# Side-chain changes in a nanobody designed against a Duganella DUF1493 protein

The target, a DUF1493 family protein from an unclassified Duganella, presents a site where acidic side chains lie among hydrophobic patches and exposed loop backbone. A binder must cover the nonpolar surface without stranding charges or hydrogen-bonding groups away from water. All structures and outcomes here were computed, and no affinity was measured.

Target sequence: MKNYIWNELENFVRKEVGVFPAKILKRDTSLEDDLDVTGDDSDIFMEKFFGHFQVNVGDFDIDRYFSGEGGGLLGMLTKAILLKNAGKPNKIPLTLGMLEKAIVLKIWDTKQIESGI

Starting nanobody: QVQLVESGGGLVQAGGSLRLSCAASGNLSSLGNVGWYRQTPGSQRELVATIYVRNGKFAGNTNYVDSVKGRFTISGDNAKNTVYLQMSSLKPEDTAVYYCNLRQLTGPFLRGEDYWGQGTQVTVSS

Computed backbone of the complex, before any changes:
């Protein structure tokens, strides 16, 4: 049986991100680290994702997965300095496998989505 | 910026029904959800049911905690900007304060904002 949801997700990601045809997309491919989805692009991507796949936003917290902007350039610099001095928290990579789980669940449920496969 | 007014709680015998209402004042964002949560003393709030908000309207994608599936129905009335929780086949373990929550992903970087109602008591006698 074909993995219909994965194929639809892969097509969406290639279209929205502009992925080179030769790049292989896997479930462990990260939006930010591997596909350079950052800043305003992460807002646009996630908004289109929720709309296209009709996934209830649930408890989605963009700051958990993407580098944030806090109060413009000055706020970003201040936040970066504070995080460096306090020990930088690790962002959780948002992977294509997590997006696939959200489509299957029809809701972004952080506990279920971040649980191991 | 958004206010939530809950109504419809009360005392009911086991097996009975109640309908909770949550009227939202103000405009809903392009992305979010409305959820009903419940809380008993000494416990954290538990999600009961949620409905998806898209383009400022209730979009019909609903989700439920397993313990209420088949007994509770969440729905929205876009004309009244109101969400309902129809509760049927009520059990004593459904006794709790029920809270309406609006979660909106707004502004730059899709920041989540939560708005809470004051809560409405539901008591199910055995």
């Amino acid at each position: 049986m074909k993995n219909y949801i994965w194929n639809e997700l892969e097509n969406f990601v290639r279209k929205e991100v502009g992925v080179f045809p030769a790049k292989i997309l896997k479930r462990d491919t990260s939006l930010e680290d591997d596909l350079d989805v950052t800043g305003d692009d992460s807002d646009i991507f996630m908004e289109k994702f929720f709309g296209h796949f009709q996934v209830n936003v649930g408890d989605f917290d963009i700051d958990r997965y993407f580098s944030g902007e806090g109060g413009g350039l000055l706020g970003m610099l201040t936040k970066a300095i504070l995080l460096k001095n306090a020990g930088k928290p690790n962002k959780i990579p948002l992977t294509l496998g997590m997006l696939e789980k959200a489509i299957v669940l029809k809701i972004w449920d952080t506990k279920q989505i971040e649980s191991g496969i | 910026q958004v206010q939530l007014v809950e109504s419809g709680g009360g005392l009911v015998q086991a097996g009975g029904s109640l309908r909770l209402s949550c009227a939202a004042s103000g405009n809903l964002s392009s992305l979010g959800n409305v959820g009903w949560y419940r809380q008993t003393p000494g416990s954290q709030r538990e999600l009961v049911a949620t409905i998806y908000v898209r383009n400022g309207k209730f979009a019909g994608n609903t989700n439920y905690v397993d313990s209420v599936k088949g007994r509770f129905t969440i729905s929205g009335d876009n004309a009244k900007n109101t969400v309902y929780l129809q509760m049927s086949s009520l059990k004593p373990e459904d006794t709790a304060v029920y809270y309406c929550n609006l979660r909106q992903l707004t502004g730059p970087f899709l920041r989540g904002e939560d708005y809470w109602g004051q809560g409405t008591q539901v008591t199910v006698s055995s």

Numbering is sequential along each chain, rather than following an antibody scheme. Each variant was made from, and compared with, the incumbent, the best design up to that point.

## 1. Asn33→Asp and Leu110→Val

Owing to Asn33→Asp and Leu110→Val, the predicted complex weakened greatly, and no reliable pose emerged. In CDR1, Asn33 had hydrogen-bonded to target Asn56 and the Gly58 backbone; in CDR3, Leu110 had rested against target Asp43 and Ile62. Aspartate lacks a side-chain donor and brings negative charge to an acidic site, while valine has less reach. Either could have been responsible.

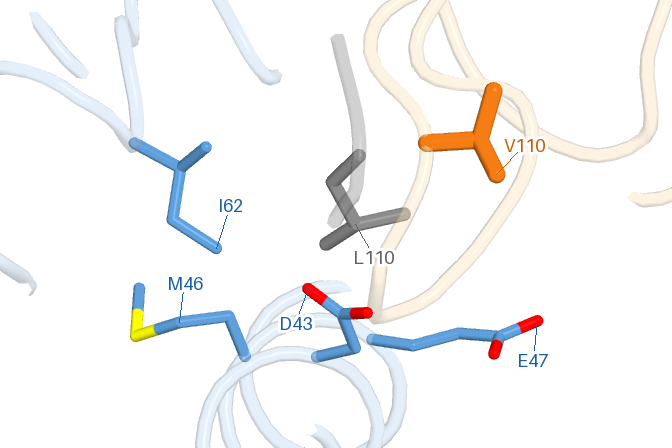
Leu110→Val, overlaid on the earlier pose near target Asp43, Met46 and Ile62, with the old side chain gray, the new orange and target residues blue. In every panel, a dashed line is a polar contact in that particular model; some don't hold up in repeat predictions, and the text doesn't count them.

## 2. Asn33→Gly and Phe109→Thr

Modelling Asn33→Gly with Phe109→Thr suggested far poorer binding. The variant could not be placed with confidence. Glycine removed the hydrogen-bonding amide at 33, and threonine replaced a CDR3 ring that had lain against target Asp43. Their effects were not separated.

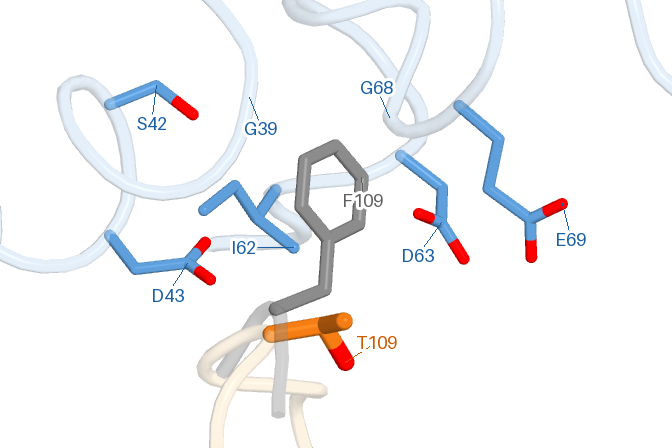
Phe109→Thr near target Asp43, Ile62 and Gly68.

## 3. Tyr52→Asn and Leu105→Tyr

For the Tyr52→Asn, Leu105→Tyr variant, predicted binding was much weaker than the incumbent's. Tyr52, in CDR2, had covered target Gln54, Val55 and Asn56, while Leu105, in CDR3, had touched target Val57. Lost ring packing or crowding by the new tyrosine might explain this, but no dependable pose was available to inspect.

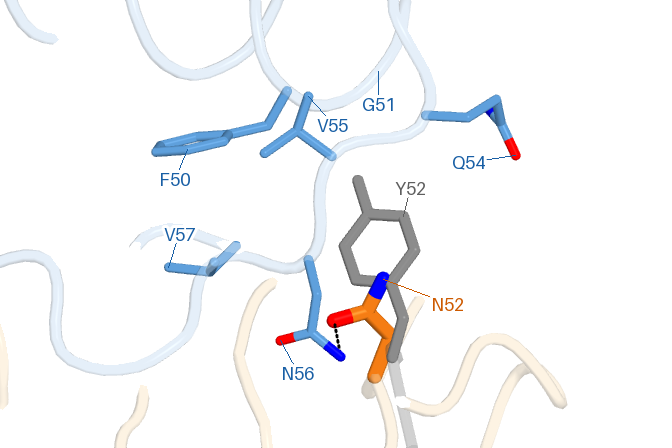
Tyr52→Asn beside target Phe50, Gln54, Val55 and Asn56.

## 4. Phe109→Gly

With Phe109→Gly alone, computed affinity appeared far lower, and the binding pose was uncertain. Phe109 had met target Asp43 through both packing and a backbone hydrogen bond. Glycine can still form that bond, so lost packing or added flexibility may have unsettled CDR3 in this background.

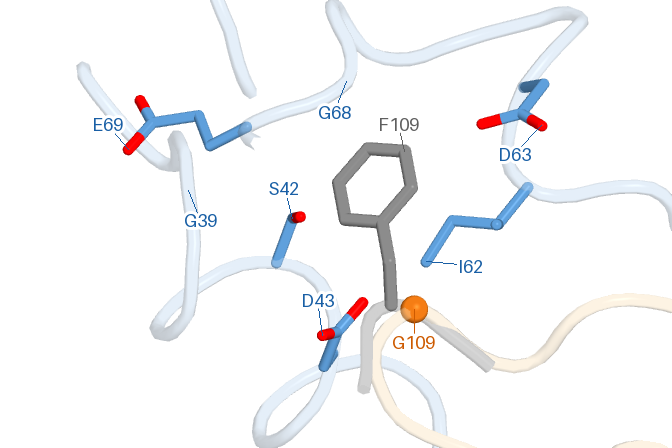
Phe109→Gly near target Gly39, Asp43 and Ile62.

## 5. Tyr52→Phe

Tyr52→Phe strengthened the predicted complex, and this variant became the incumbent. The ring stayed against target Gln54, Val55 and Asn56, although the hydrogen bond to the target's Phe50 backbone disappeared. The hydroxyl may not have repaid the cost of taking it out of water.

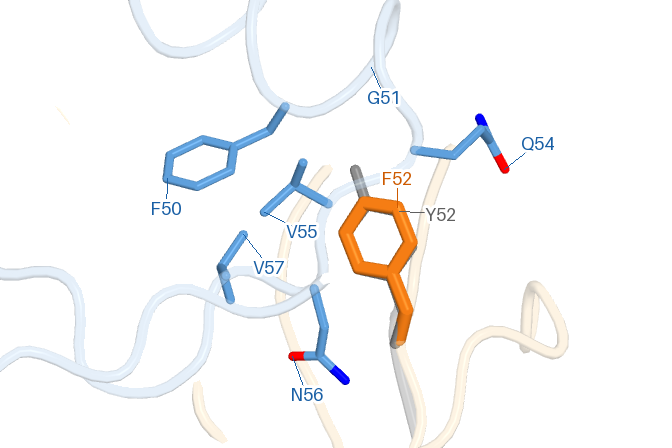
Tyr52→Phe beside target Phe50, Gln54, Val55 and Asn56.

## 6. Arg54→Tyr and Gly107→Pro

Calculations on Arg54→Tyr with Gly107→Pro suggested better binding, and both changes were carried forward. In CDR2, tyrosine lay against target Gly51, as arginine had; in CDR3, neither residue at 107 made a lasting target contact. A flat ring may suit the helix surface that glycine leaves open, and proline may stiffen the loop, but the gain could not be assigned to either.

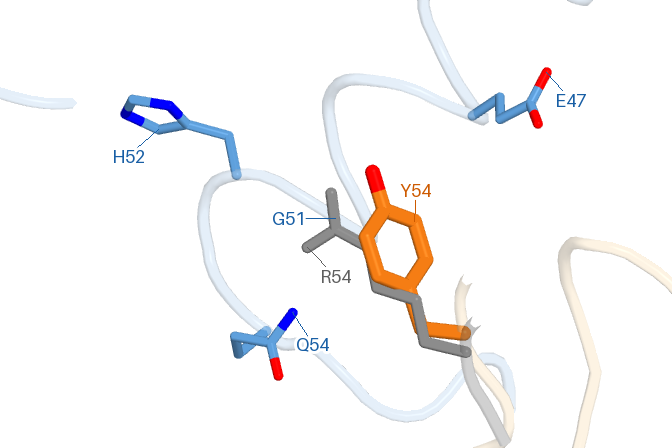
Arg54→Tyr near target Glu47, Gly51 and His52.

## 7. Asp114→Asn

The Asp114→Asn variant's predicted binding was on par with the incumbent's, and the change was not kept. This CDR3 position had no persistent target contact in either form, so its charge probably mattered little. Binder Phe109 lost contact with target Gly39 at no evident cost.

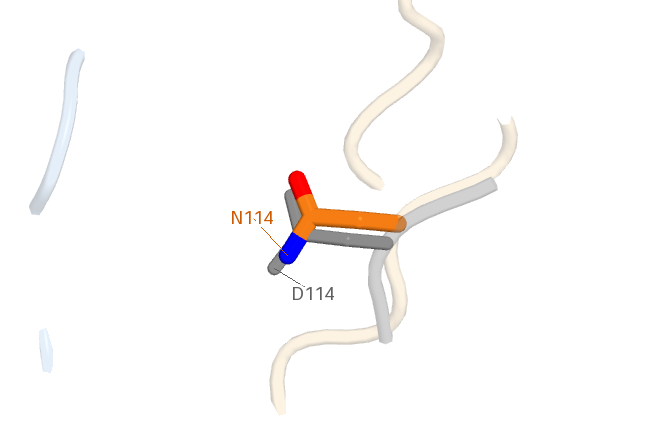
Asp114→Asn, with no target residue close enough to draw.

## 8. Arg103→Ser and Leu110→Asp

After Arg103→Ser and Leu110→Asp, predicted affinity was much lower, with no trustworthy pose. Arg103, in CDR3, had hydrogen-bonded to the backbone of target Gly58 and Phe60 and lain against Asp59; serine was probably too short to substitute. Aspartate at 110 would bring a carboxylate beside target Asp43, where leucine had also covered Met46 and Ile62. Both changes were plausible liabilities.

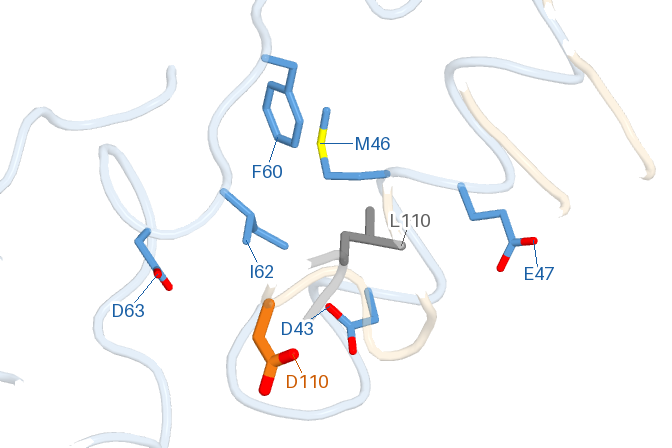
Leu110→Asp, overlaid on the earlier pose near target Asp43, Met46 and Ile62.

## 9. Asn33→Trp and Thr50→Ile

Asn33→Trp with Thr50→Ile sharply weakened the modelled complex, leaving its arrangement unresolved. Binder Asn33 and Thr50, the latter in CDR2, had both hydrogen-bonded to target Asn56. Bulkier, more hydrophobic replacements probably disrupted this polar cluster, although neither was tested alone.

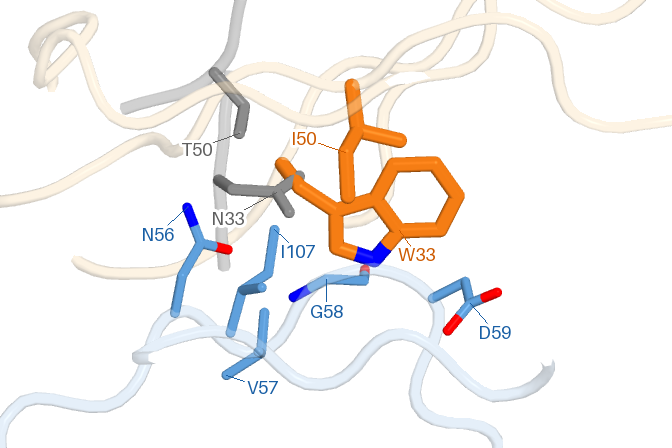
Asn33→Trp and Thr50→Ile near target Asn56, Val57 and Gly58.

## 10. Tyr54→Phe

Modelling Tyr54→Phe suggested essentially unchanged binding, so tyrosine stayed. Either ring rested on target Gly51, implying that the hydroxyl contributed little. Binder Phe109 exchanged its contact with target Gly39 for one with Glu69.

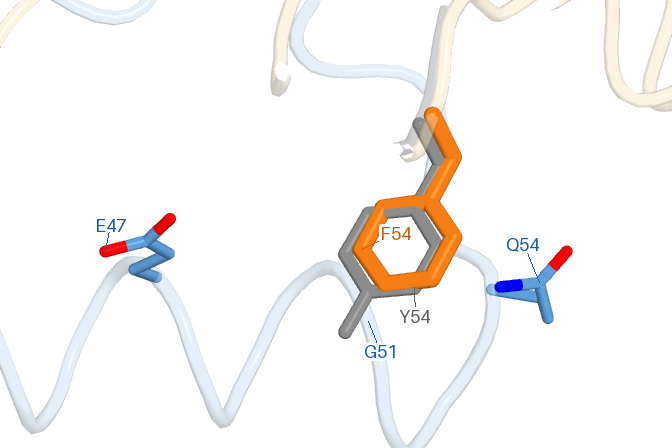
Tyr54→Phe near target Glu47, Gly51 and Gln54.

## 11. Phe109→Gly

When Phe109→Gly was made in the current incumbent, predicted binding was about the same, and phenylalanine was retained. Glycine kept the backbone hydrogen bond to target Asp43 but gave up packing against Gly39, Ile62, Ser67 and Gly68. Binder Leu110 also lost its backbone bond to that aspartate.

The same change had been very costly in variant 4. Phe52, Tyr54 and Pro107, acquired since, may have made the ring dispensable, although the contacts did not show how.

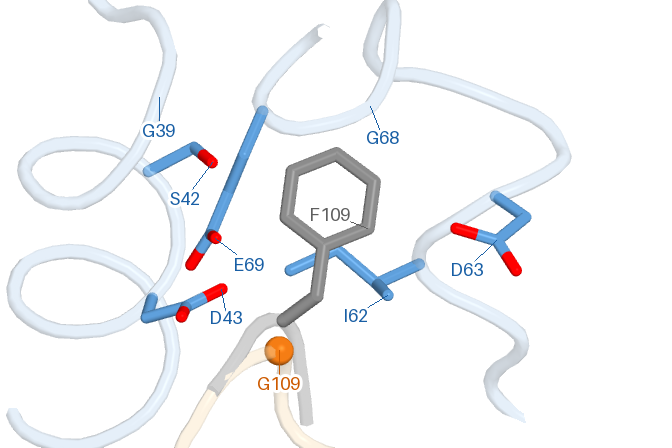
Phe109→Gly near target Asp43, Ile62 and Gly68.

## 12. Gly112→Ala

With Gly112→Ala, computed affinity appeared about the same, and the incumbent stood. Neither residue engaged the target consistently, and CDR3 apparently had room for the added methyl group.

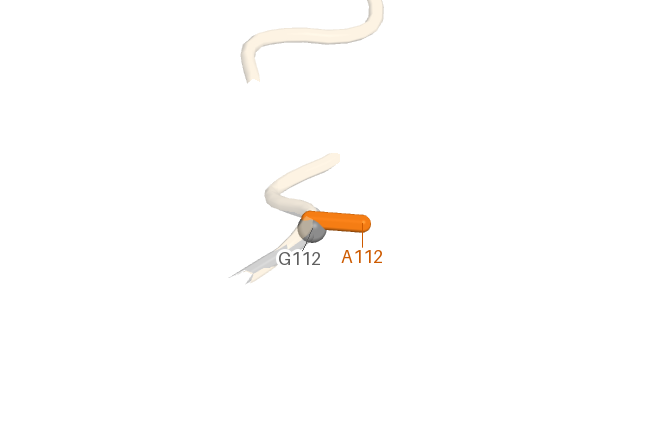
Gly112→Ala, with no target residue within drawing range.

## 13. Phe52→Leu

Owing to Phe52→Leu, the predicted complex weakened. Leucine still touched target Gln54, Val55 and Asn56, but no longer reached target Phe50. A new contact between the binder's framework Asn61 and target Asn56 did not compensate. Hydrophobicity alone therefore seemed insufficient here without the ring's reach and flat face.

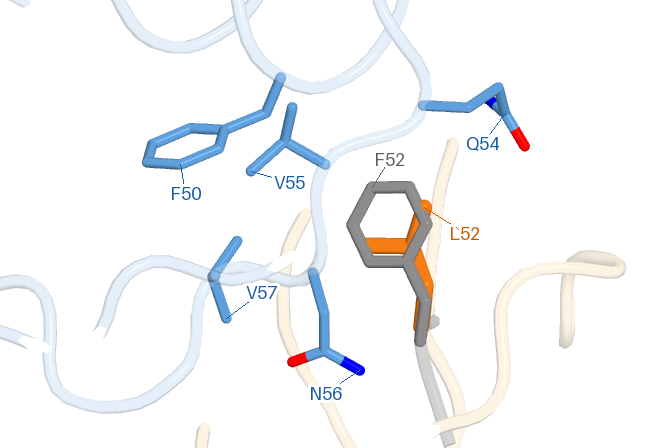
Phe52→Leu beside target Phe50, Gln54, Val55 and Asn56.

## 14. Phe52→Gly and Arg103→His

Calculations on Phe52→Gly with Arg103→His suggested much poorer binding. Glycine only grazed target Asn56, leaving the former ring site uncovered. Histidine, shorter than arginine and mostly neutral, brushed target Val57, Gly58 and Phe60 without the earlier backbone hydrogen bonds. Both positions lost contacts, and their shares of the decline were unknown.

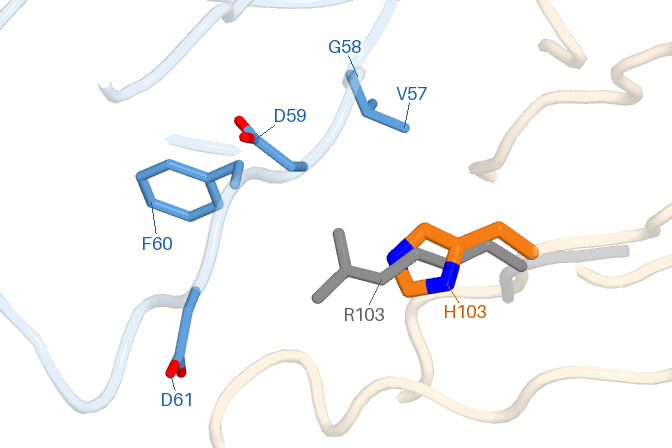
Arg103→His near target Gly58, Asp59 and Phe60.

## 15. Pro108→Leu

The Pro108→Leu variant's predicted binding was weaker than the incumbent's. Both residues made only marginal contact with target Asp43, but the neighbouring Phe109 lost its backbone hydrogen bond to that aspartate and its packing against target Gly39 and Gly68. Proline probably helped by shaping CDR3.

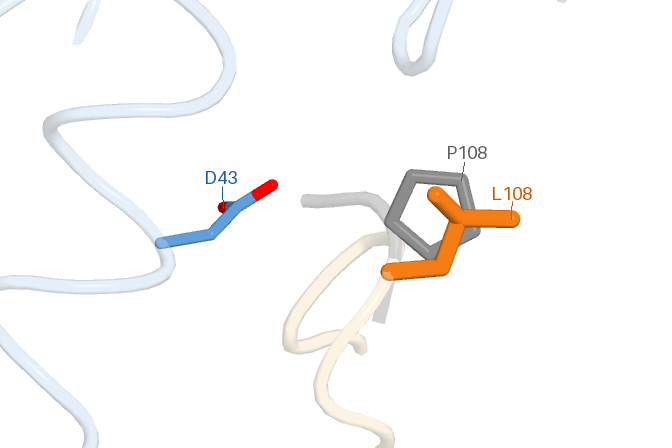
Pro108→Leu near target Asp43.

## The best design and what the predictions favor

Variant 6, carrying Tyr52→Phe, Arg54→Tyr and Gly107→Pro, was the best overall. Its predicted binding was far better than the starting design's, although confidence in the modelled interface was only moderate.

Final nanobody: QVQLVESGGGLVQAGGSLRLSCAASGNLSSLGNVGWYRQTPGSQRELVATIFVYNGKFAGNTNYVDSVKGRFTISGDNAKNTVYLQMSSLKPEDTAVYYCNLRQLTPPFLRGEDYWGQGTQVTVSS

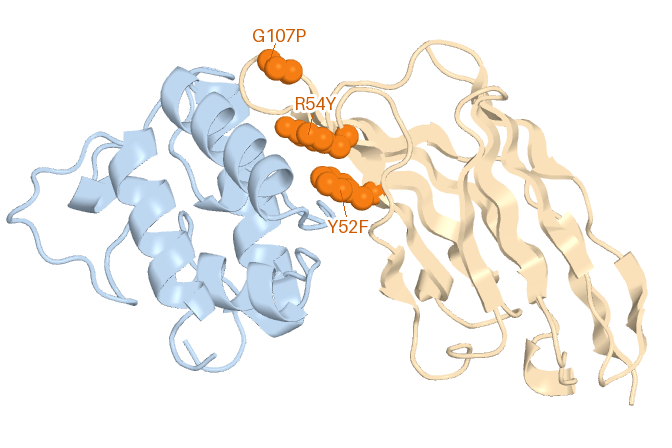
The final complex, with the target pale blue, the binder pale orange and side chains that differ from the start shown as orange spheres.

The predictions favored an aromatic ring at binder position 52, against target Phe50 and Gln54 through Asn56, with phenylalanine preferred to tyrosine or leucine. At binder position 54, either phenylalanine or tyrosine served over target Gly51. Binder Leu31 and Leu105 added nonpolar cover on target Val57, though neither was varied alone.

Along the target's Asn56 to Phe60 stretch, the favored designs kept small polar residues at binder positions 33 and 50 and a long donor, arginine, at 103. Leucine at 110 covered target Met46 and Ile62. Evidence for these four positions came only from paired changes.

In CDR3, the predictions favored Pro108, with Pro107 a possible help, and a backbone able to hydrogen-bond to target Asp43. The need for the Phe109 ring depended on background, while positions 112 and 114 tolerated conservative changes. The results argued against shrinking residue 52 or replacing Pro108 and, less directly, against crowding target Asn56, shortening Arg103 or adding carboxylates at binder positions 33 and 110.